# Designing an antibody against a 2-oxoglutarate dehydrogenase E2 sequence

Target sequence: MITQIHVPTISNAGPKLSVGRWFKRVGDPVTVQEPLVEIETDNVTHEIHAPVTGVLSQISVKAGASVECGMVLGNISLF

Starting antibody Fv, heavy and light variable domains: VH: QVQLQESGAELVRPGASVKLSCKASGYTFTEGVANWVKQRPGQGLEWIGNIETGNDKINYNQKFKDKATLTVDKSSNTAYIQLSSPTSEDSAVYYCTRGDISGAYWGQGTTLTVSA VL: DIQLTQSPALMSASPGEKVTMTCSASSSVGPIYWYQQKPRSSPKPWIYLTNRLVSGVPARFSGSGSGTSYSLTISSMEAEDAATYYCQQEGEDTLTFGGGTKLELK

The target comes from dihydrolipoamide succinyltransferase, the E2 component of 2-oxoglutarate dehydrogenase, in Nitrobacteraceae. The site brings together its two ends (M1, I2 and Q4; S77, L78 and F79), with V26 and S57 alongside. At the start, the heavy chain packs against target M1, V55, L78 and F79. The light chain meets the target's N-terminal strand through CDR-L3, and target S57 through CDR-L1 and CDR-L2.

All structures and binding outcomes here are computed predictions, not assay results. Residues are numbered sequentially along each chain, rather than by an antibody scheme. Each candidate is built on and compared with the incumbent, the best design so far.

## Candidate 1

Is light L49I + E90L + G91N a gain, a loss or neutral for binding?

Prediction: A large loss.

No reliable bound structure emerges. In the incumbent, light L49 packs against target V26 and S57, light E90 hydrogen-bonds to target S77 and the M1 backbone, and light G91 pairs backbones with target I2. Leucine cannot make glutamate's side-chain hydrogen bonds, though any of the substitutions could be responsible.

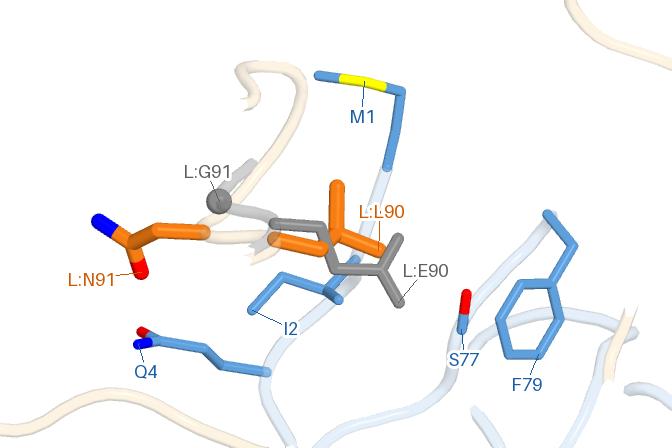
Light E90L + G91N laid onto the earlier pose near target M1, I2 and S77, with old side chains gray, new ones orange and target residues blue. Each close-up shows one of several predicted models, with close polar atoms joined by dashes; the text follows the consensus of the predictions, so the two can differ.

## Candidate 2

If heavy G32N + light I32V were the only difference, would binding stay the same?

Prediction: No, it would increase.

Heavy position 32, in CDR-H1, only grazes target F79 before and after, and light position 32 has no steady target contact either way. Elsewhere, light L95 now packs against target M1. The benefit may be indirect and cannot be assigned to either substitution. This becomes the incumbent.

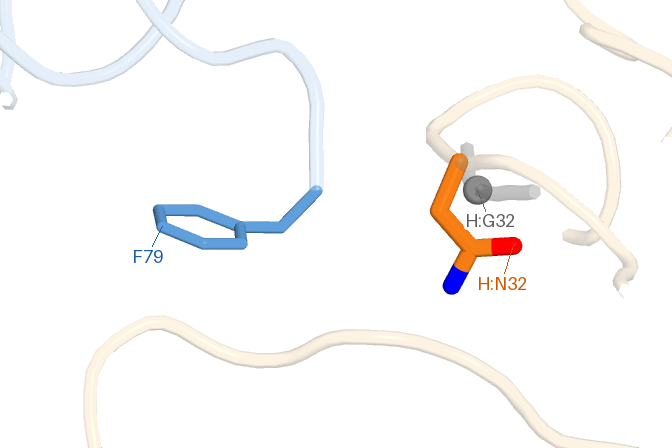
Heavy G32N beside target F79.

## Candidate 3

Would light P31L make the antibody bind any differently?

Prediction: Yes, much more weakly.

Leucine packs against target S57 as proline did, but light G30 loses its backbone hydrogen bond to target N75, and light L49 leaves target V26. Leucine may give up proline's hold on the shape of CDR-L1 while offering nothing polar in return.

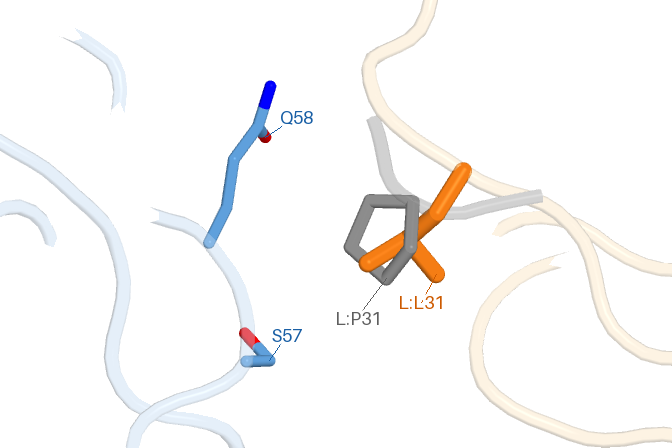
Light P31L beside target S57 and Q58.

## Candidate 4

Would light Y33F + R52Y hurt the antibody's grip?

Prediction: Yes, it would weaken binding.

Light F33 preserves the packing on target F79. In CDR-L2, however, arginine's hydrogen bond to the target V26 backbone disappears, and tyrosine finds no steady contact. The contacts of light G30 with target N75 and light L49 with target V26 also go. Losing the arginine is a plausible cause, but is not tested alone.

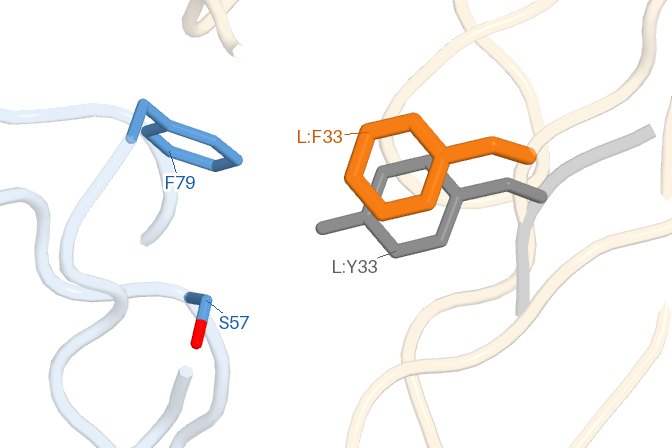
Light Y33F beside target S57 and F79.

## Candidate 5

Does light E92D bind less or more avidly than the incumbent?

Prediction: Far less avidly.

This CDR-L3 glutamate packs along target I2 and Q4, whereas aspartate merely brushes target M1 and I2. Heavy I101 also loses target F79. The charge is unchanged, so glutamate's extra methylene probably supplies needed reach.

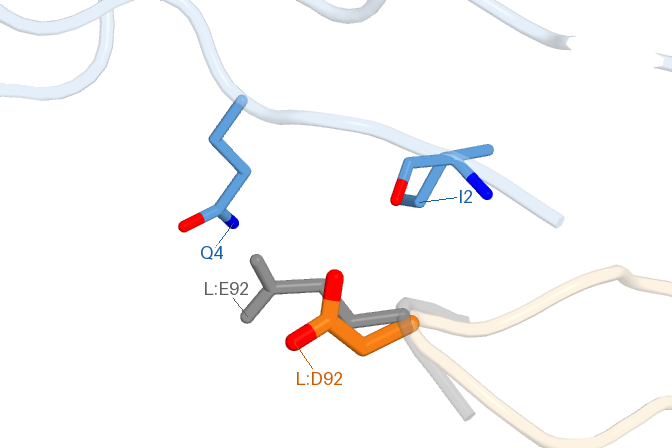
Light E92D beside target I2 and Q4.

## Candidate 6

Would heavy D100Y + light L49R make the binder better?

Prediction: Probably not; it looks far worse.

The complex cannot be modelled with confidence. Heavy D100 only grazes target F79 in the incumbent, while light L49 rests on target V26 and S57. A long, charged arginine may suit that spot poorly, or the tyrosine may crowd CDR-H3.

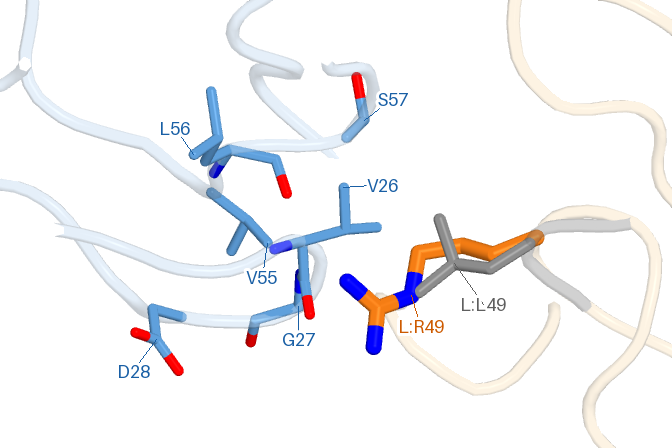
Light L49R laid onto the earlier pose near target V26, V55 and S57.

## Candidate 7

Is heavy F29V + I101V + light P31Q a gain, a loss or neutral?

Prediction: A gain.

Light Q31 keeps proline's packing on target S57 and adds hydrogen bonds to the S57 backbone and Q58. An amide seems to suit this polar patch better than leucine does. Heavy V29 packs on target F79, where phenylalanine had no steady contact, and heavy V101 keeps F79 but releases target V55.

Heavy N32 also settles against target F79, and light E90 against target M1. Light G30, Y33 and L49 lose their contacts with target N75, F79 and V26, respectively, so those appear dispensable here. The substitutions share the credit and are all carried into the new incumbent.

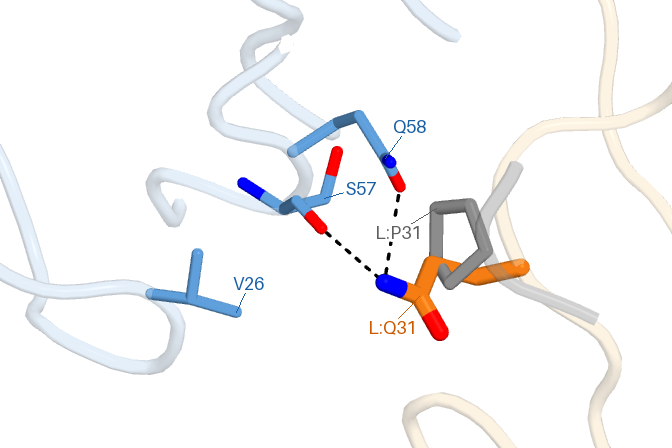
Light P31Q beside target V26, S57 and Q58.

## Candidate 8

With heavy N32Q + light Y33V + T94L, would binding stay the same?

Prediction: No, it would fall sharply.

No dependable pose is found. In the incumbent, heavy N32 packs on target F79, light Y33 brushes target S57 and S77, and light T94 brushes target M1. Lengthening the asparagine or removing the aromatic ring could disturb the loops, but the contacts cannot identify the cause.

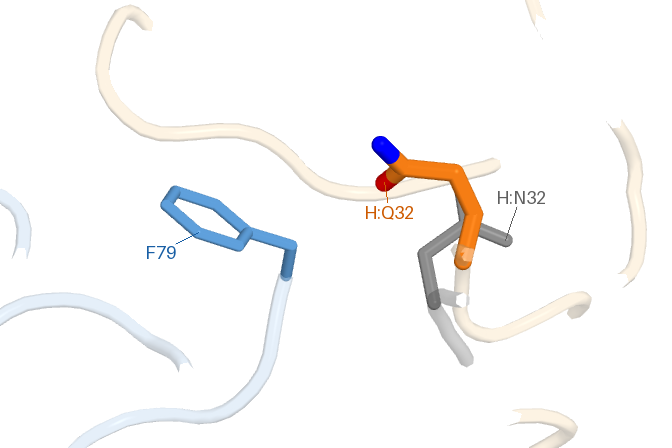
Heavy N32Q laid onto the earlier pose beside target F79.

## Candidate 9

Would heavy E52I change how the antibody binds?

Prediction: Yes, it would bind more weakly.

In CDR-H2, glutamate packs against target M1 and L78, while isoleucine keeps only M1. Light Y33 regains target F79, but heavy V29 and N32 lose it, and heavy V33 loses target M1. Even beside greasy residues, a long, flexible side chain apparently fits better than a branched hydrophobe.

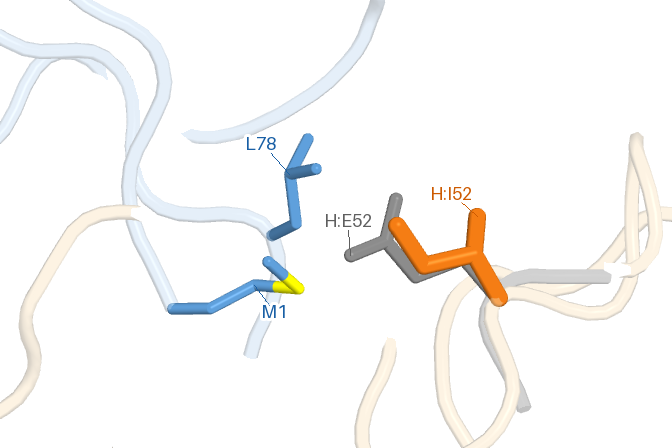
Heavy E52I beside target M1 and L78.

## Candidate 10

Would heavy G99L hurt the antibody's grip?

Prediction: Yes, it would weaken binding greatly.

This CDR-H3 glycine hardly touches target F79. Leucine packs against it, as does light Y33, but heavy V29 and N32 lose F79 and heavy V33 loses target M1. The branched, nonpolar side chain seems to win its contact at the expense of CDR-H1.

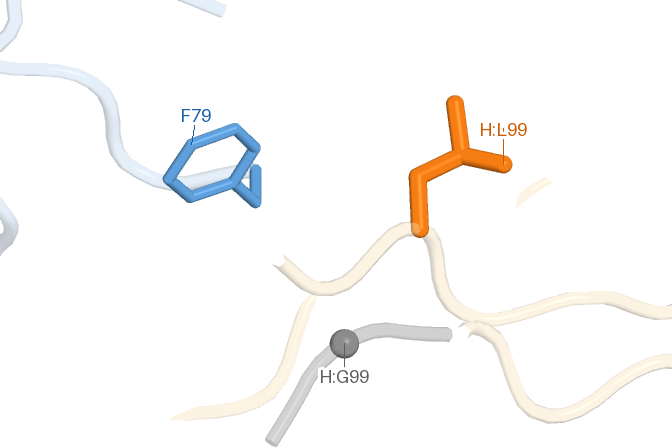
Heavy G99L beside target F79, with the old binder laid onto the new pose.

## Candidate 11

Does light G91R + E92Y bind less or more avidly?

Prediction: Far less avidly.

The variant has no trustworthy pose. These positions normally supply the backbone pairing with target I2 and the packing along target I2 and Q4. Two bulky replacements may keep CDR-L3 from lying close to that strand.

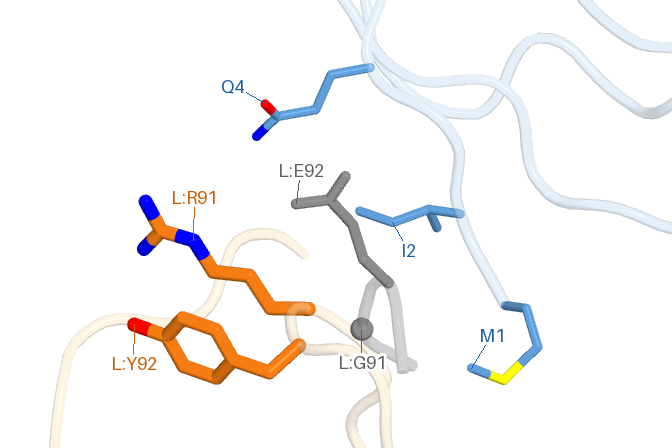
Light G91R + E92Y laid onto the earlier pose near target M1, I2 and Q4.

## Candidate 12

Would heavy D100S + light D93Y make the binder better?

Prediction: Probably not; it looks worse.

Heavy position 100 loses its faint touch on target F79, and light position 93 still only skims target M1. Heavy V101 gains target V55, but heavy V33 loses target M1 and light E92 loses target I2. Either aspartate may help position its neighbors.

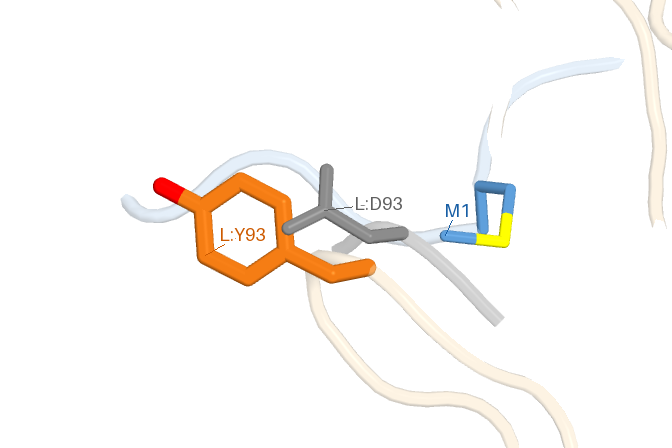
Light D93Y beside target M1.

## Candidate 13

Is heavy E52R + G99L + light E90D a gain, a loss or neutral?

Prediction: A large loss.

No convincing complex forms. Heavy G99L is already unfavorable alone, and heavy E52R reverses a charge beside target M1 and L78. Light D90 may also be too short for glutamate's hydrogen bonds to target M1 and S77.

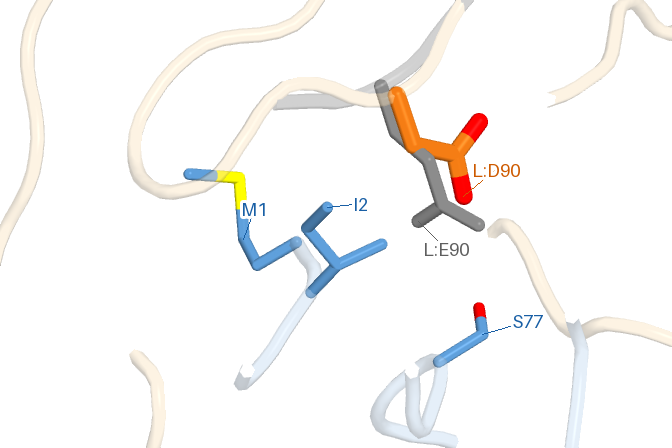
Light E90D laid onto the earlier pose near target M1, I2 and S77.

## Candidate 14

If heavy G99K were the only difference, would binding stay the same?

Prediction: No, it would increase.

Where glycine only grazed target F79, lysine packs against it and hydrogen-bonds to target S77 and the L78 backbone. Heavy V33 gains packing on target F79, and heavy N59 on target M1. The contrast with leucine suggests that this spot accepts a slender chain with a hydrogen-bond donor at its tip. This becomes the incumbent.

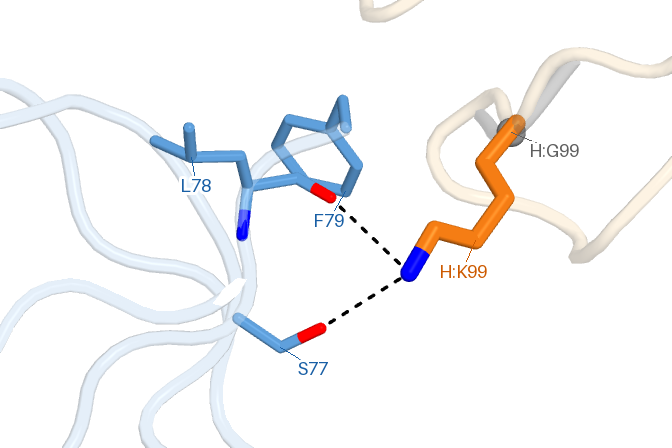
Heavy G99K beside target S77, L78 and F79.

## Candidate 15

Would light L49S make the antibody bind any differently?

Prediction: Yes, much more weakly.

Leucine packs on target S57, while serine only skims target V26, G27 and V55. Light Y33 gains a hydrogen bond to target S77, but light Q31 loses its bonds to target S57 and Q58, and heavy N59 leaves target M1. Leucine's bulk probably steadies this side of the interface.

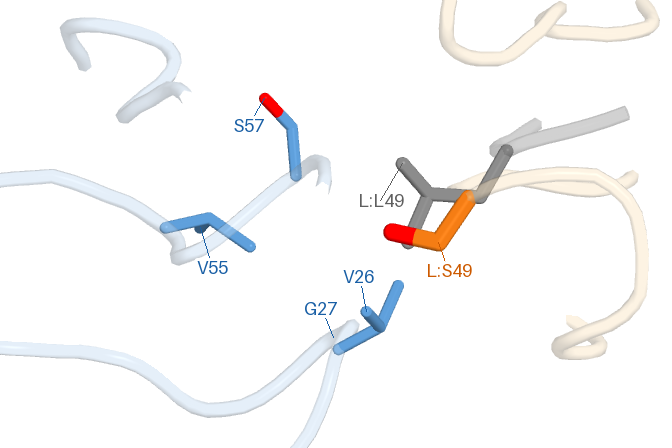
Light L49S near target V26, G27, V55 and S57.

## Candidate 16

Would light G30L + G91F hurt the antibody's grip?

Prediction: Yes, it would weaken binding severely.

The antibody cannot be placed reliably. In the incumbent, light G30 just brushes target Q58, and light G91 pairs backbones with target I2. This again suggests little room at position 91, although that glycine is never replaced alone.

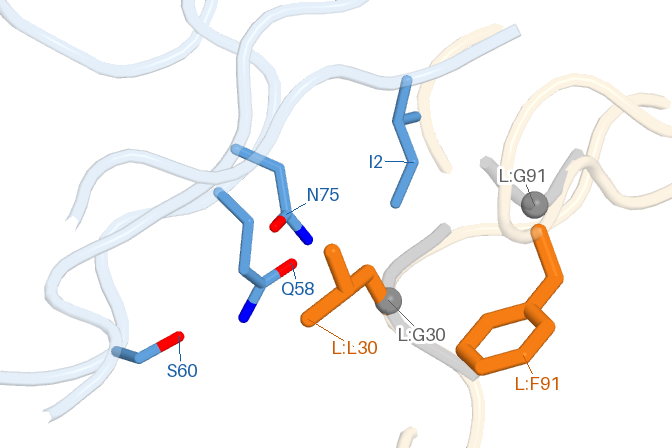
Light G30L + G91F laid onto the earlier pose near target I2, Q58 and N75.

## Candidate 17

Does heavy V101L + light G30Y + E90M bind less or more avidly?

Prediction: Less avidly.

Heavy L101 keeps target F79, and light Y30 packs on target Q58, which glycine only brushed. Light M90 retains the packing on target M1 and I2 but loses glutamate's hydrogen bonds. Heavy K99 loses its hydrogen bonds too.

Target M1 trades heavy N59 for heavy W47 and gains backbone hydrogen bonds with heavy E52 and light E92. These apparently fail to make up for the lost polar network around target S77.

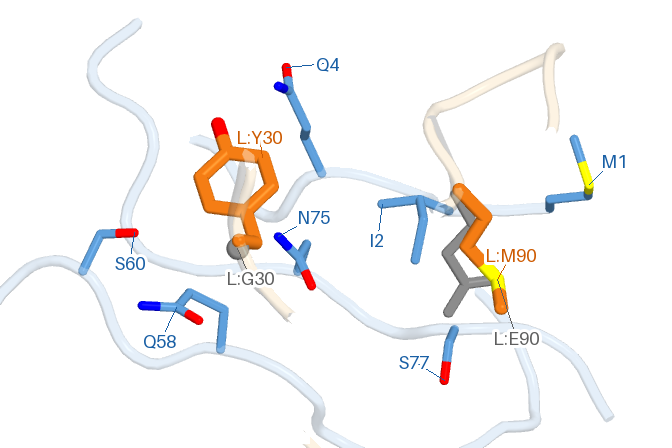
Light G30Y + E90M near target M1, I2, Q58 and S77.

## Candidate 18

Would heavy N59H + light L49G + L95F make the binder better?

Prediction: Probably not; it looks far worse.

No credible pose results. Heavy N59 and light L95 both pack on target M1 in the incumbent, and rings may crowd it. Glycine also removes the light L49 side chain from target S57, echoing the unfavorable serine.

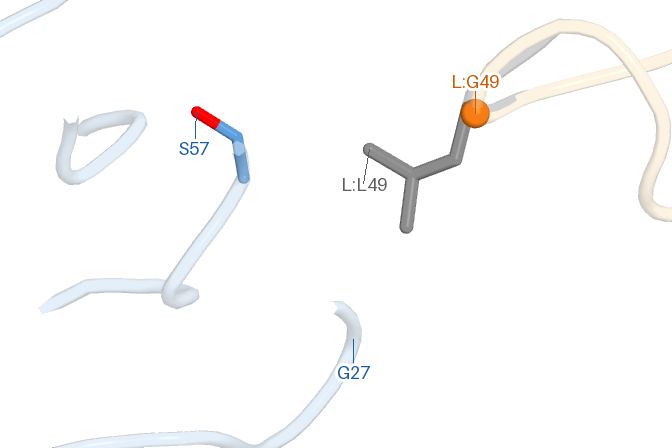
Light L49G laid onto the earlier pose near target G27 and S57.

## The final design

The best design is candidate 14, carrying heavy F29V + G32N + G99K + I101V and light P31Q + I32V. It is predicted to bind far better than the starting antibody, with a confidently modelled interface.

Final sequence: VH: QVQLQESGAELVRPGASVKLSCKASGYTVTENVANWVKQRPGQGLEWIGNIETGNDKINYNQKFKDKATLTVDKSSNTAYIQLSSPTSEDSAVYYCTRKDVSGAYWGQGTTLTVSA VL: DIQLTQSPALMSASPGEKVTMTCSASSSVGQVYWYQQKPRSSPKPWIYLTNRLVSGVPARFSGSGSGTSYSLTISSMEAEDAATYYCQQEGEDTLTFGGGTKLELK

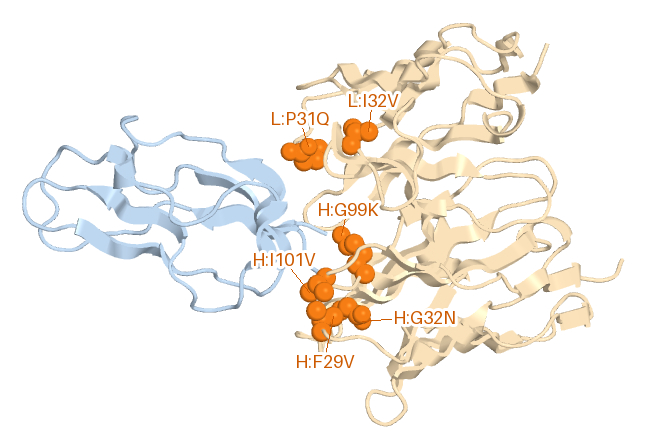
The final complex, with the target pale blue, the binder pale orange and side chains that differ from the start as orange spheres.

## What this target wants

At the target's C-terminus, the predictions favor compact side chains around F79: heavy V29, N32, V33 and V101, with V33 also pairing backbones. Heavy E52 packs on target L78. Heavy K99, the only improvement isolated as a single substitution, adds packing and hydrogen bonds to target S77 and L78.

At the N-terminus, they favor light E90 for hydrogen bonding, G91 for close backbone pairing and E92 for reach along target I2 and Q4. Heavy V33, N50 and N59 and light L95 surround target M1. Around target S57, they favor leucine at light 49 and a hydrogen-bonding glutamine at light 31, with light R52 holding the target V26 backbone.

The predictions argue against shortening light L49 or E92, and against the branched hydrophobes tried at heavy 52, heavy 99 and light 31. Replacing light R52, E90 or G91 also looks risky, though that evidence comes only from combined substitutions.